A methionine lies exposed on the helical face of our target, a greasy side chain with acidic neighbours, and the starting nanobody approaches it with both CDR2 and CDR3. The target is a lysozyme inhibitor LprI-like N-terminal domain-containing protein from Dyella halodurans.

Target sequence: MQATAAPPTHDYANQYDNCLTNAGGINNGTVEACSSSVDAEVKREMNATYGRLHARLKAQSPGDADKLEDTQMAWLAYRNGQCSLATTYVGSPMHGYCPMMLNIQRLEDLREMAGQ

Starting nanobody: QVQLVESGGGSVQAGGSLRLSCVASGDTDSIYAMGWFRQAPGKEREGVAALLRKSRATYYADSVKGRFTVSLDNAKNTVYLQMNSLKPEDTALYYCAADTRPGPMIYEPGDMDYWGQGTQVTVSA

Predicted structure:
């Protein structure tokens, strides 16, 4: 028997889509508002997840905490560069949408490392 | 319990150079990252450059990449910002900041625990 639909636990993409629907559809204003709103929640969750992971690594393996810091800085450089390109070559709504999507992906990676 | 004091600001002509210094004192062993931020009149404070204390990895805003260099003298607990090829749009109040809590968004003002009082940089055309 296949499981029923997985319980929604951090379905930020669906949250973004619902925000667009409630705001009356897709345009530059609603994309900016909805991506900003969802991204704020994603960043809050990322701060909490990163903090727990970093504290655990610092206690167990301080060199791995240092590596986490380095990988996060490299990831920020990647995110900002990629989203700058997307804003230019895909369209101006990517200014808000692109960082939101990459932050969601990074949060999932951090949660997996933290055993979430 | 960390204090930060900036120096080195001033007025220069476009194309000129300045070197900013920020001396940290107090519980400096707790610092994970240090950075430079700036705020121009009528604009929000923005990240300019940052450095992780242990690895010395650096990050630069696109607007200053290739022109500015951040560095750390660990013996003096001093971070520097060498600013070359200055432009009028670099005119701003420049702040040193330090982060003692590890966080995922190192270049955002909200992640910094300690701030200096700022040093003015003015670049005339």
């Amino acid at each position: 028997m296949q499981a029923t639909a997985a319980p929604p636990t951090h379905d930020y993409a669906n949250q973004y889509d619902n925000c667009l629907t409630n705001a009356g559809g897709i345009n530059n204003g609603t994309v900016e508002a909805c991506s900003s709103s969802v991204d704020a929640e994603v960043k809050r969750e990322m701060n909490a997840t990163y903090g727990r992971l970093h504290a655990r690594l610092k206690a167990q393996s301080p060199g791995d905490a240092d590596k986490l810091e380095d990988t996060q800085m490299a990831w920020l450089a990647y995110r900002n560069g990629q989203c700058s390109l997307a804003t230019t070559y895909v369209g101006s709504p990517m200014h808000g949408y692109c960082p939101m999507m990459l932050n969601i992906q990074r949060l999932e990676d951090l949660r997996e490392m933290a055993g979430q | 319990q960390v204090q930060l004091v900036e120096s080195g600001g001033g007025s220069v002509q476009a194309g000129g150079s300045l070197r900013l210094s920020c001396v940290a004192s107090g519980d400096t062993d707790s610092i994970y990252a240090m950075g430079w931020f700036r705020q121009a009149p009528g604009k929000e404070r923005e990240g300019v450059a940052a450095l992780l204390r242990k690895s010395r990895a650096t990050y630069y805003a696109d607007s200053v990449k290739g022109r500015f260099t951040v560095s750390l003298d660990n013996a003096k607990n001093t971070v520097y910002l060498q600013m070359n090829s200055l432009k009028p749009e670099d005119t701003a109040l420049y702040y040193c900041a330090a982060d003692t809590r590890p966080g995922p968004m190192i270049y955002e003002p909200g992640d910094m625990d300690y701030w200096g009082q700022g040093t003015q940089v003015t670049v005339s055309a």

The structures and binding effects here are all model predictions, and experiments might disagree. Numbering runs sequentially along each chain, without an antibody scheme. Replacements are always in the binder, and each design is compared with its parent, the best design so far.

With T58V in CDR2 and E108Q in CDR3, the binder likely ranks far below the parent. The parent's Thr58 only grazes that methionine, target Met73, while its Glu108 forms a salt bridge with target Lys43. Glutamine removes the charge, which may matter, but the variant has no reliable pose and we cannot separate the replacements.

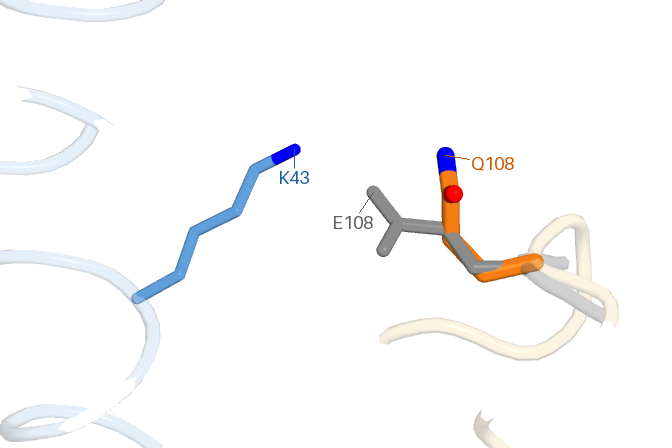
E108Q near target Lys43, with the variant laid onto the earlier pose; in close-ups, old side chains are gray, new ones orange and target residues blue. Dashes in these pictures mark polar contacts in a single prediction; the text follows the consensus of the predictions, so the two can differ.

In CDR3, I106P and D111E are predicted to strengthen binding. Proline keeps isoleucine's contact with target Met73 and may stiffen the loop. Glutamate reaches one carbon farther than aspartate, turning a glancing contact with target Asn47 into a hydrogen bond. Elsewhere, binder Ser55 settles against target Asp66 and Glu69, and binder Tyr107 bonds to target Arg79, although the salt bridges from binder Lys54 and Glu108 lapse. Both replacements carry forward.

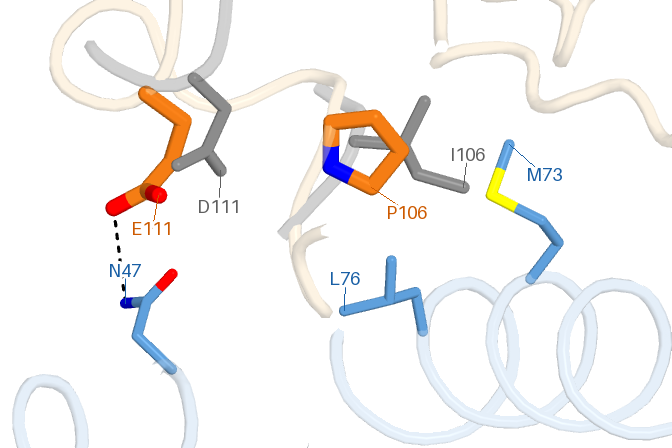
I106P and D111E with target Asn47, Met73 and Leu76.

All told, the A57E variant is expected to bind more weakly. The small CDR2 alanine rests on target Met73, whereas glutamate hardly reaches it. A carboxylate is probably a poor partner for this nonpolar surface. Binder Tyr32, Leu52 and Ser55 also lose packing, and the return of the Glu108 salt bridge does not compensate.

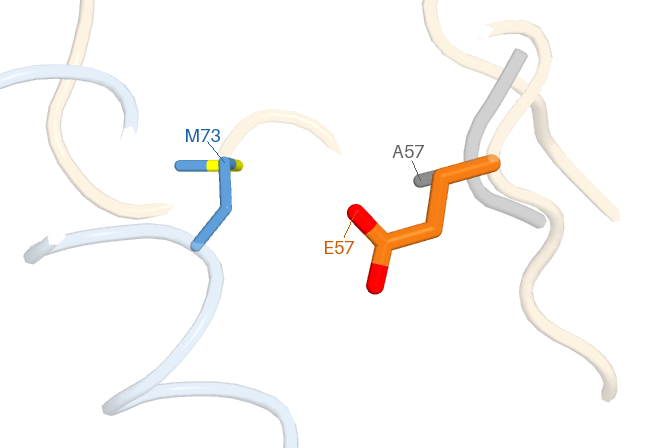
A57E beside target Met73, with the old binder laid onto the new pose.

With M105F in CDR3, the binder likely ranks above the parent. Methionine lies against target Lys43 and Met46; phenylalanine keeps both and adds target Leu76. The broad, rigid ring seems to cover this hydrophobic patch more fully, and binder Glu108 pairs with target Lys43 again. This becomes the parent.

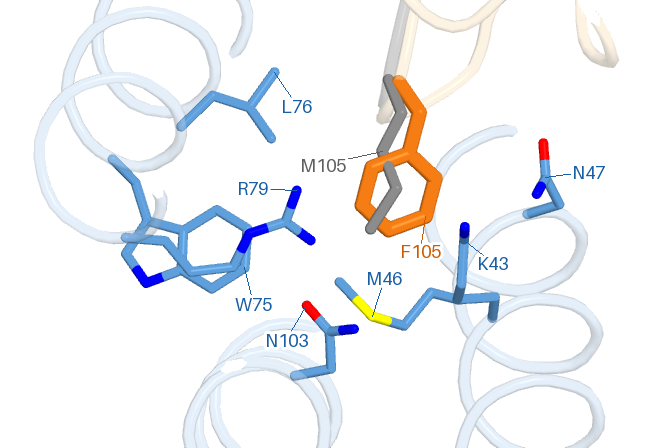
M105F among target Lys43, Met46, Leu76 and their neighbours.

T58Q in CDR2 and P102R in CDR3 weaken predicted binding. Binder position 58 stays marginal to target Met73. Pro102 rests on target His54, and arginine trades that contact for a salt bridge with target Glu69 while approaching the like charge of target Lys58. Binder Tyr32 loses its own packing on His54, and binder Ser55 switches its hydrogen bond from target Glu69 to Asp70. A new salt bridge, we infer, need not repay the disturbance around it.

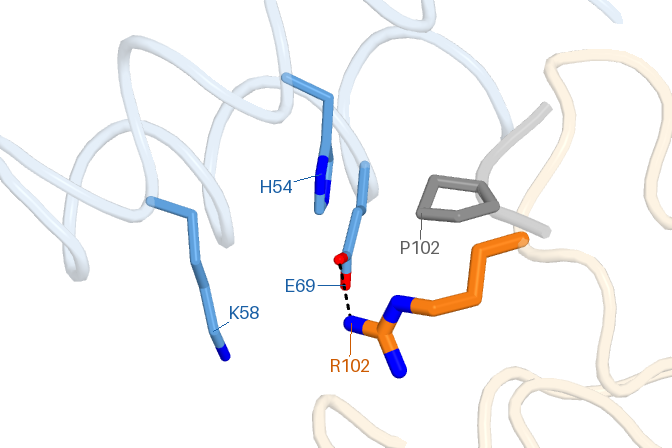
P102R with target His54, Lys58 and Glu69.

The variant with L52P in CDR2 and P106L in CDR3 is modelled as a weaker binder. Leu52 spans target Glu69 and Met73, but proline reaches only Met73. Binder position 106 contacts Met73 with either side chain. Hydrogen bonds from binder Tyr32 to target Tyr50 and binder Ser55 to target Glu69 disappear, so moving the prolines may reshape the loops.

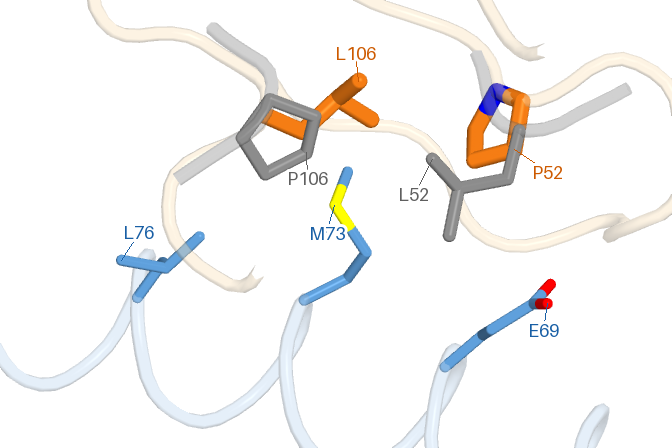
L52P and P106L with target Glu69, Met73 and Leu76.

With Y32F in CDR1 and P104M in CDR3, the binder likely falls far below the parent. Tyr32 lies on target His54 and Glu69 and hydrogen-bonds to target Tyr50; phenylalanine lacks its hydroxyl. Pro104 nestles among target Met46, Asn47, Tyr50 and Gln72, with a backbone hydrogen bond to Gln72; methionine is longer and more flexible. No dependable pose emerges, and either change could be responsible.

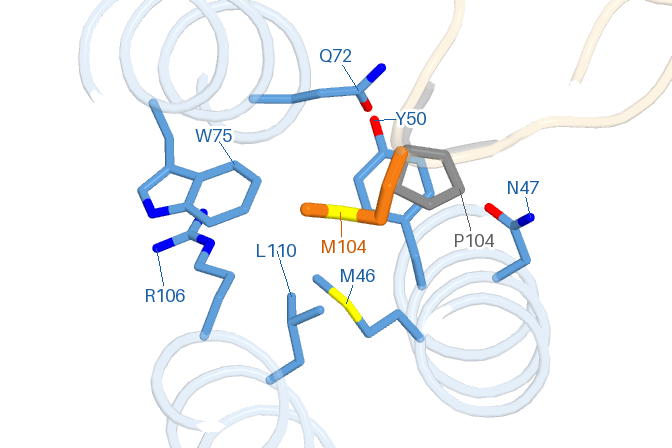
P104M with target Met46, Asn47, Tyr50, Gln72 and nearby residues.

In CDR2, K54S is predicted to strengthen binding. The parent's lysine only brushes target Asp66, while serine hydrogen-bonds to it, and binder Ser55 gains a backbone hydrogen bond to target Glu69. A short hydroxyl side chain apparently lets the loop sit closer, which serves better than a poorly placed opposite charge. Ser54 carries forward.

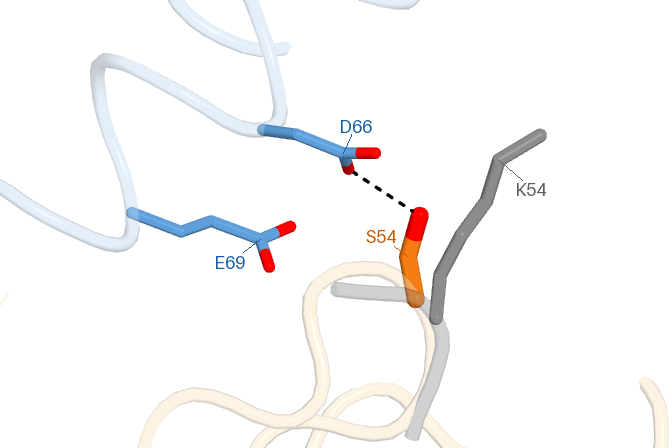
K54S with target Asp66 and Glu69.

All told, the CDR3 variant G103Y, P104Q and P106V is expected to bind far more weakly. Tyrosine adds packing on target Asn47, where glycine makes little contact. Gln104 retains target Met46 and Gln72 and reaches Trp75, but gives up Asn47, Tyr50 and the backbone hydrogen bond, bonding through its side chain instead. Val106 lets go of target Met73. Replacing a glycine and two prolines together plausibly undoes the loop's shape.

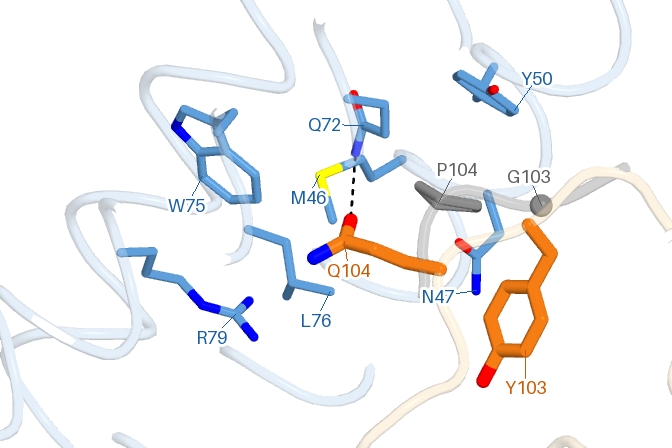
P104Q and G103Y with target Met46, Asn47, Tyr50, Gln72 and their neighbours.

With S55D in CDR2, the binder likely ranks far below the parent. Serine fits against target Asp66 and Glu69, hydrogen-bonding to Glu69 through both backbone and side chain. Aspartate makes no lasting contact, and binder Ser54 loses its bond too. Repulsion from the acidic patch is the natural inference, and new salt bridges elsewhere do not rescue the design.

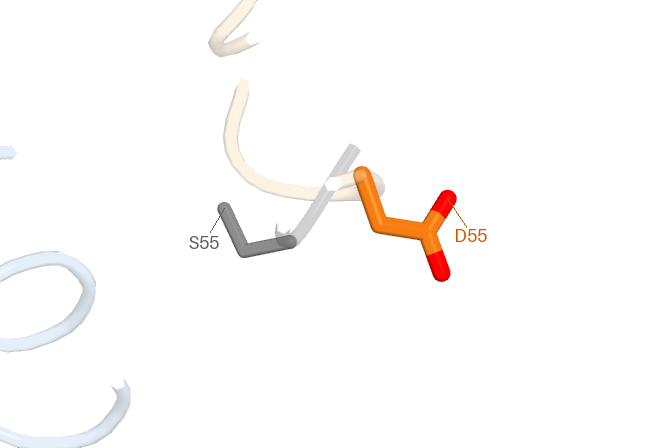
S55D, with the old binder laid onto the new pose and no target residue near enough to draw.

In CDR2, L52G, S55D and Y59F together greatly weaken predicted binding. Glycine abandons leucine's packing on target Glu69 and Met73, and Asp55 again disengages. Phenylalanine loses tyrosine's hydrogen bond to target Asn80 and its contact with Leu76. Since S55D is so costly alone, we learn little about the other two.

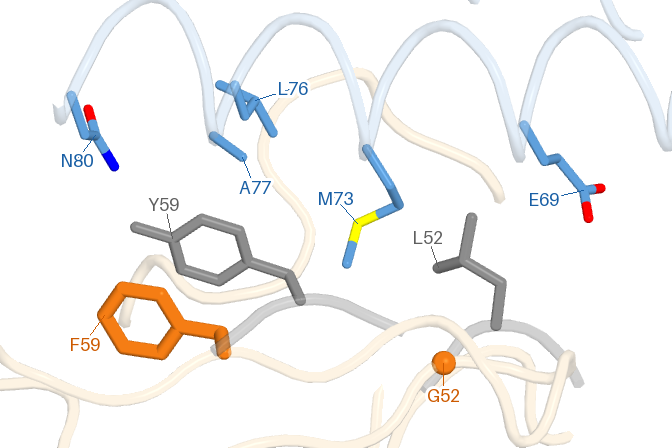
Y59F and L52G with target Glu69, Met73, Leu76, Ala77 and Asn80.

The CDR2 variant L52A and S54Y is modelled as binding much more weakly. Alanine scarcely reaches target Glu69 and Met73, and bulky tyrosine fails to keep serine's hydrogen bond to target Asp66. Binder Tyr32 and Ser55 lose hydrogen bonds as well. The loop seems to need bulk at 52 and a compact residue at 54, though this pair isolates neither.

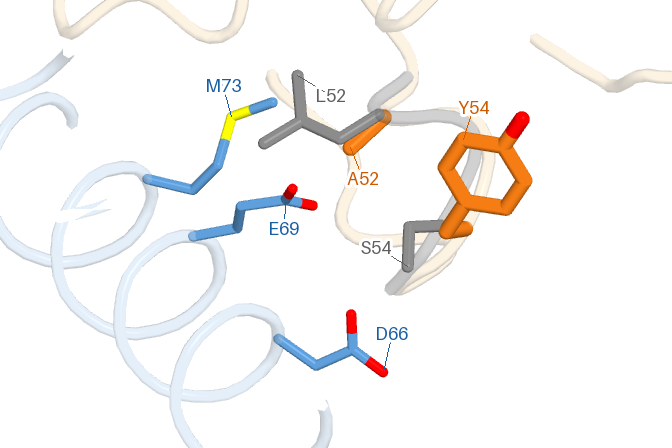
L52A and S54Y with target Asp66, Glu69 and Met73.

With R53A in CDR2, the binder likely ranks alongside the parent. Neither arginine nor alanine holds a steady contact with the target, so this side chain appears to contribute little despite its busy neighbours. The parent keeps Arg53.

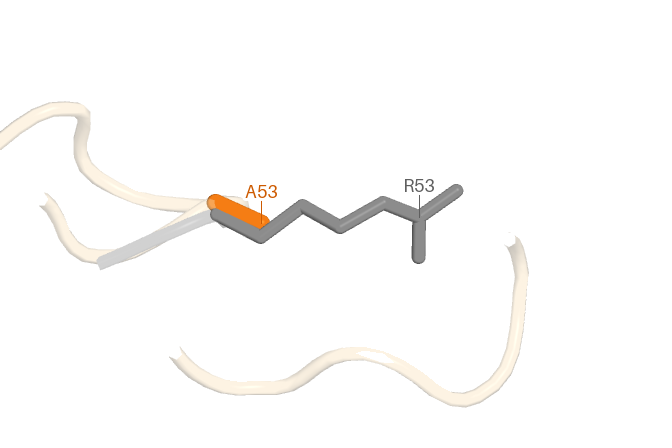
R53A, with no target residue near enough to draw.

In CDR3, F105L weakens predicted binding. Leucine keeps target Lys43 but loses Met46 and Leu76, and binder Tyr107 drops its hydrogen bond to target Arg79. Polar contacts gained by binder Glu108 and Glu111 do not make up the difference. Taken with the earlier methionine, this suggests that the patch needs the ring's reach and breadth as well as hydrophobicity.

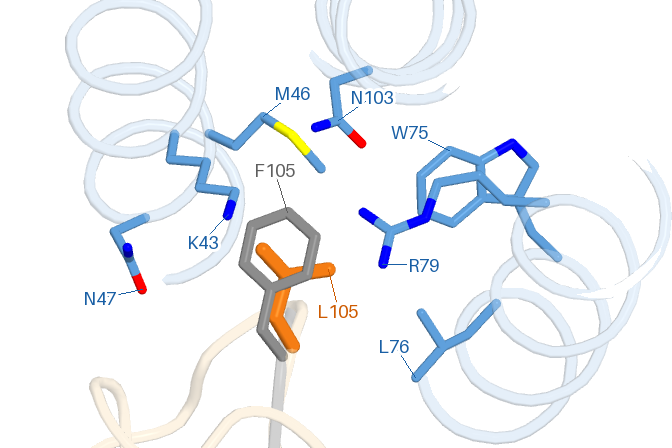
F105L among target Lys43, Met46, Leu76 and their neighbours.

All told, the CDR3 variant D99I, G103S and P109E is expected to bind more strongly. Its own contacts do not explain this: binder positions 99 and 109 stay off the target, and 103 still only skims target Asn47 and Tyr50. The loop may settle differently, since binder Pro102 gains target Tyr50, Tyr107 gains target Met73, and Glu108 takes over from Tyr107 at target Arg79. Binder Tyr59 meanwhile releases target Leu76 and Asn80. All three replacements carry forward.

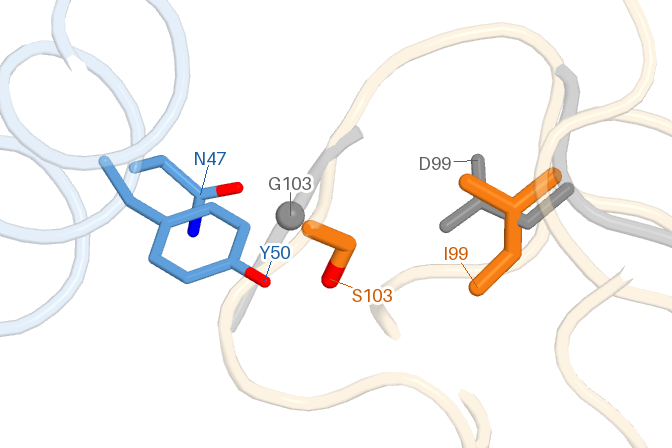
G103S and D99I with target Asn47 and Tyr50.

With Y32K in CDR1 and P102G in CDR3, the binder likely ranks far below the parent. Lysine keeps none of tyrosine's contacts with target Tyr50, His54 and Glu69. Glycine removes the ring that lies on Tyr50 and His54, so both loops lose their hold on this aromatic patch.

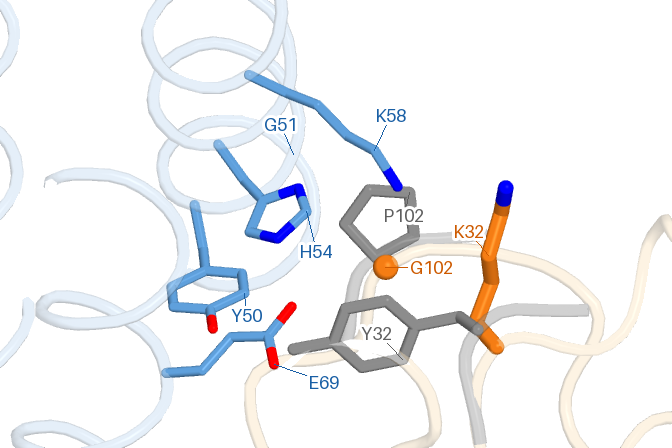
P102G and Y32K with target Tyr50, Gly51, His54, Lys58 and Glu69.

At the same binder positions, Y32S and P102L greatly weaken predicted binding. Leucine preserves proline's packing on target Tyr50 and His54, but serine loses all of tyrosine's contacts. That points toward Tyr32 as the important loss, although leucine may also alter the backbone, and binder Glu111 loses its bond to target Asn47.

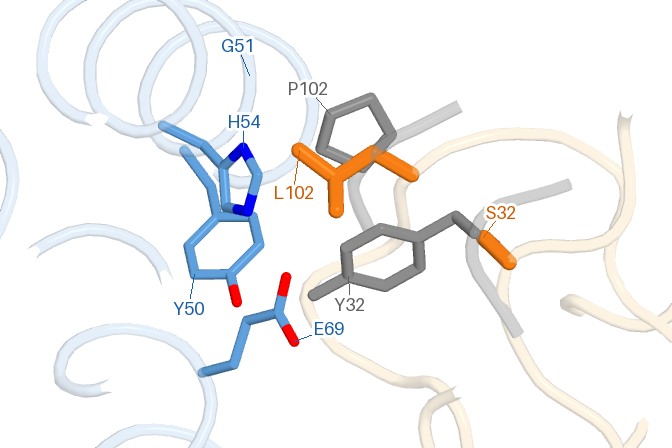
P102L and Y32S with target Tyr50, Gly51, His54 and Glu69.

The best design overall carries K54S, D99I, G103S, M105F, I106P, P109E and D111E. It is predicted to bind far better than the starting nanobody, with a confidently modelled interface.

Final nanobody: QVQLVESGGGSVQAGGSLRLSCVASGDTDSIYAMGWFRQAPGKEREGVAALLRSSRATYYADSVKGRFTVSLDNAKNTVYLQMNSLKPEDTALYYCAAITRPSPFPYEEGEMDYWGQGTQVTVSA

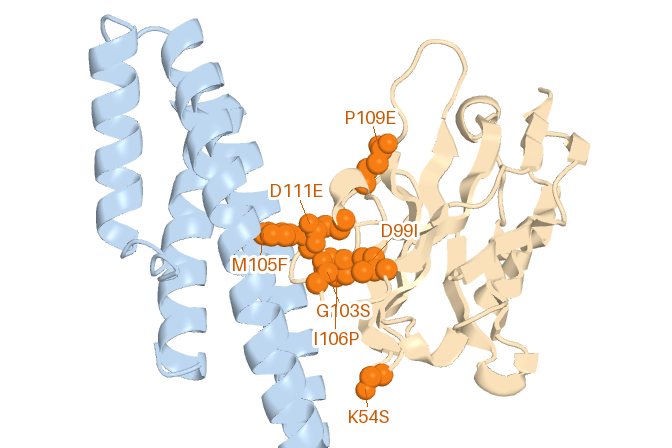
The final complex, with the target pale blue, the binder pale orange and side chains that differ from the start as orange spheres.

What, then, does this target want? The predictions favor a hydrophobic centre: an aromatic ring at binder position 105 against target Lys43, Met46 and Leu76, and binder Leu52, Pro106 and Tyr107 around target Met73, with a small alanine nearby at 57. They favor compact hydroxyl side chains at binder positions 54 and 55, facing target Asp66 and Glu69. Binder Tyr32 and Pro102 cover target Tyr50 and His54, while binder Pro104 sits between target Met46 and Gln72; all three appear worth keeping, though each is replaced only alongside other changes. Polar contacts complete the interface, from binder Glu108 to target Lys43 and Arg79, and from binder Arg101 and Glu111 to target Asn47.

The predictions disfavor acidic residues at binder positions 55 and 57 and a smaller aliphatic side chain at 105. Less directly, they warn against shrinking Leu52, stripping Tyr32 of its ring or hydroxyl, and trading close packing for an extra salt bridge.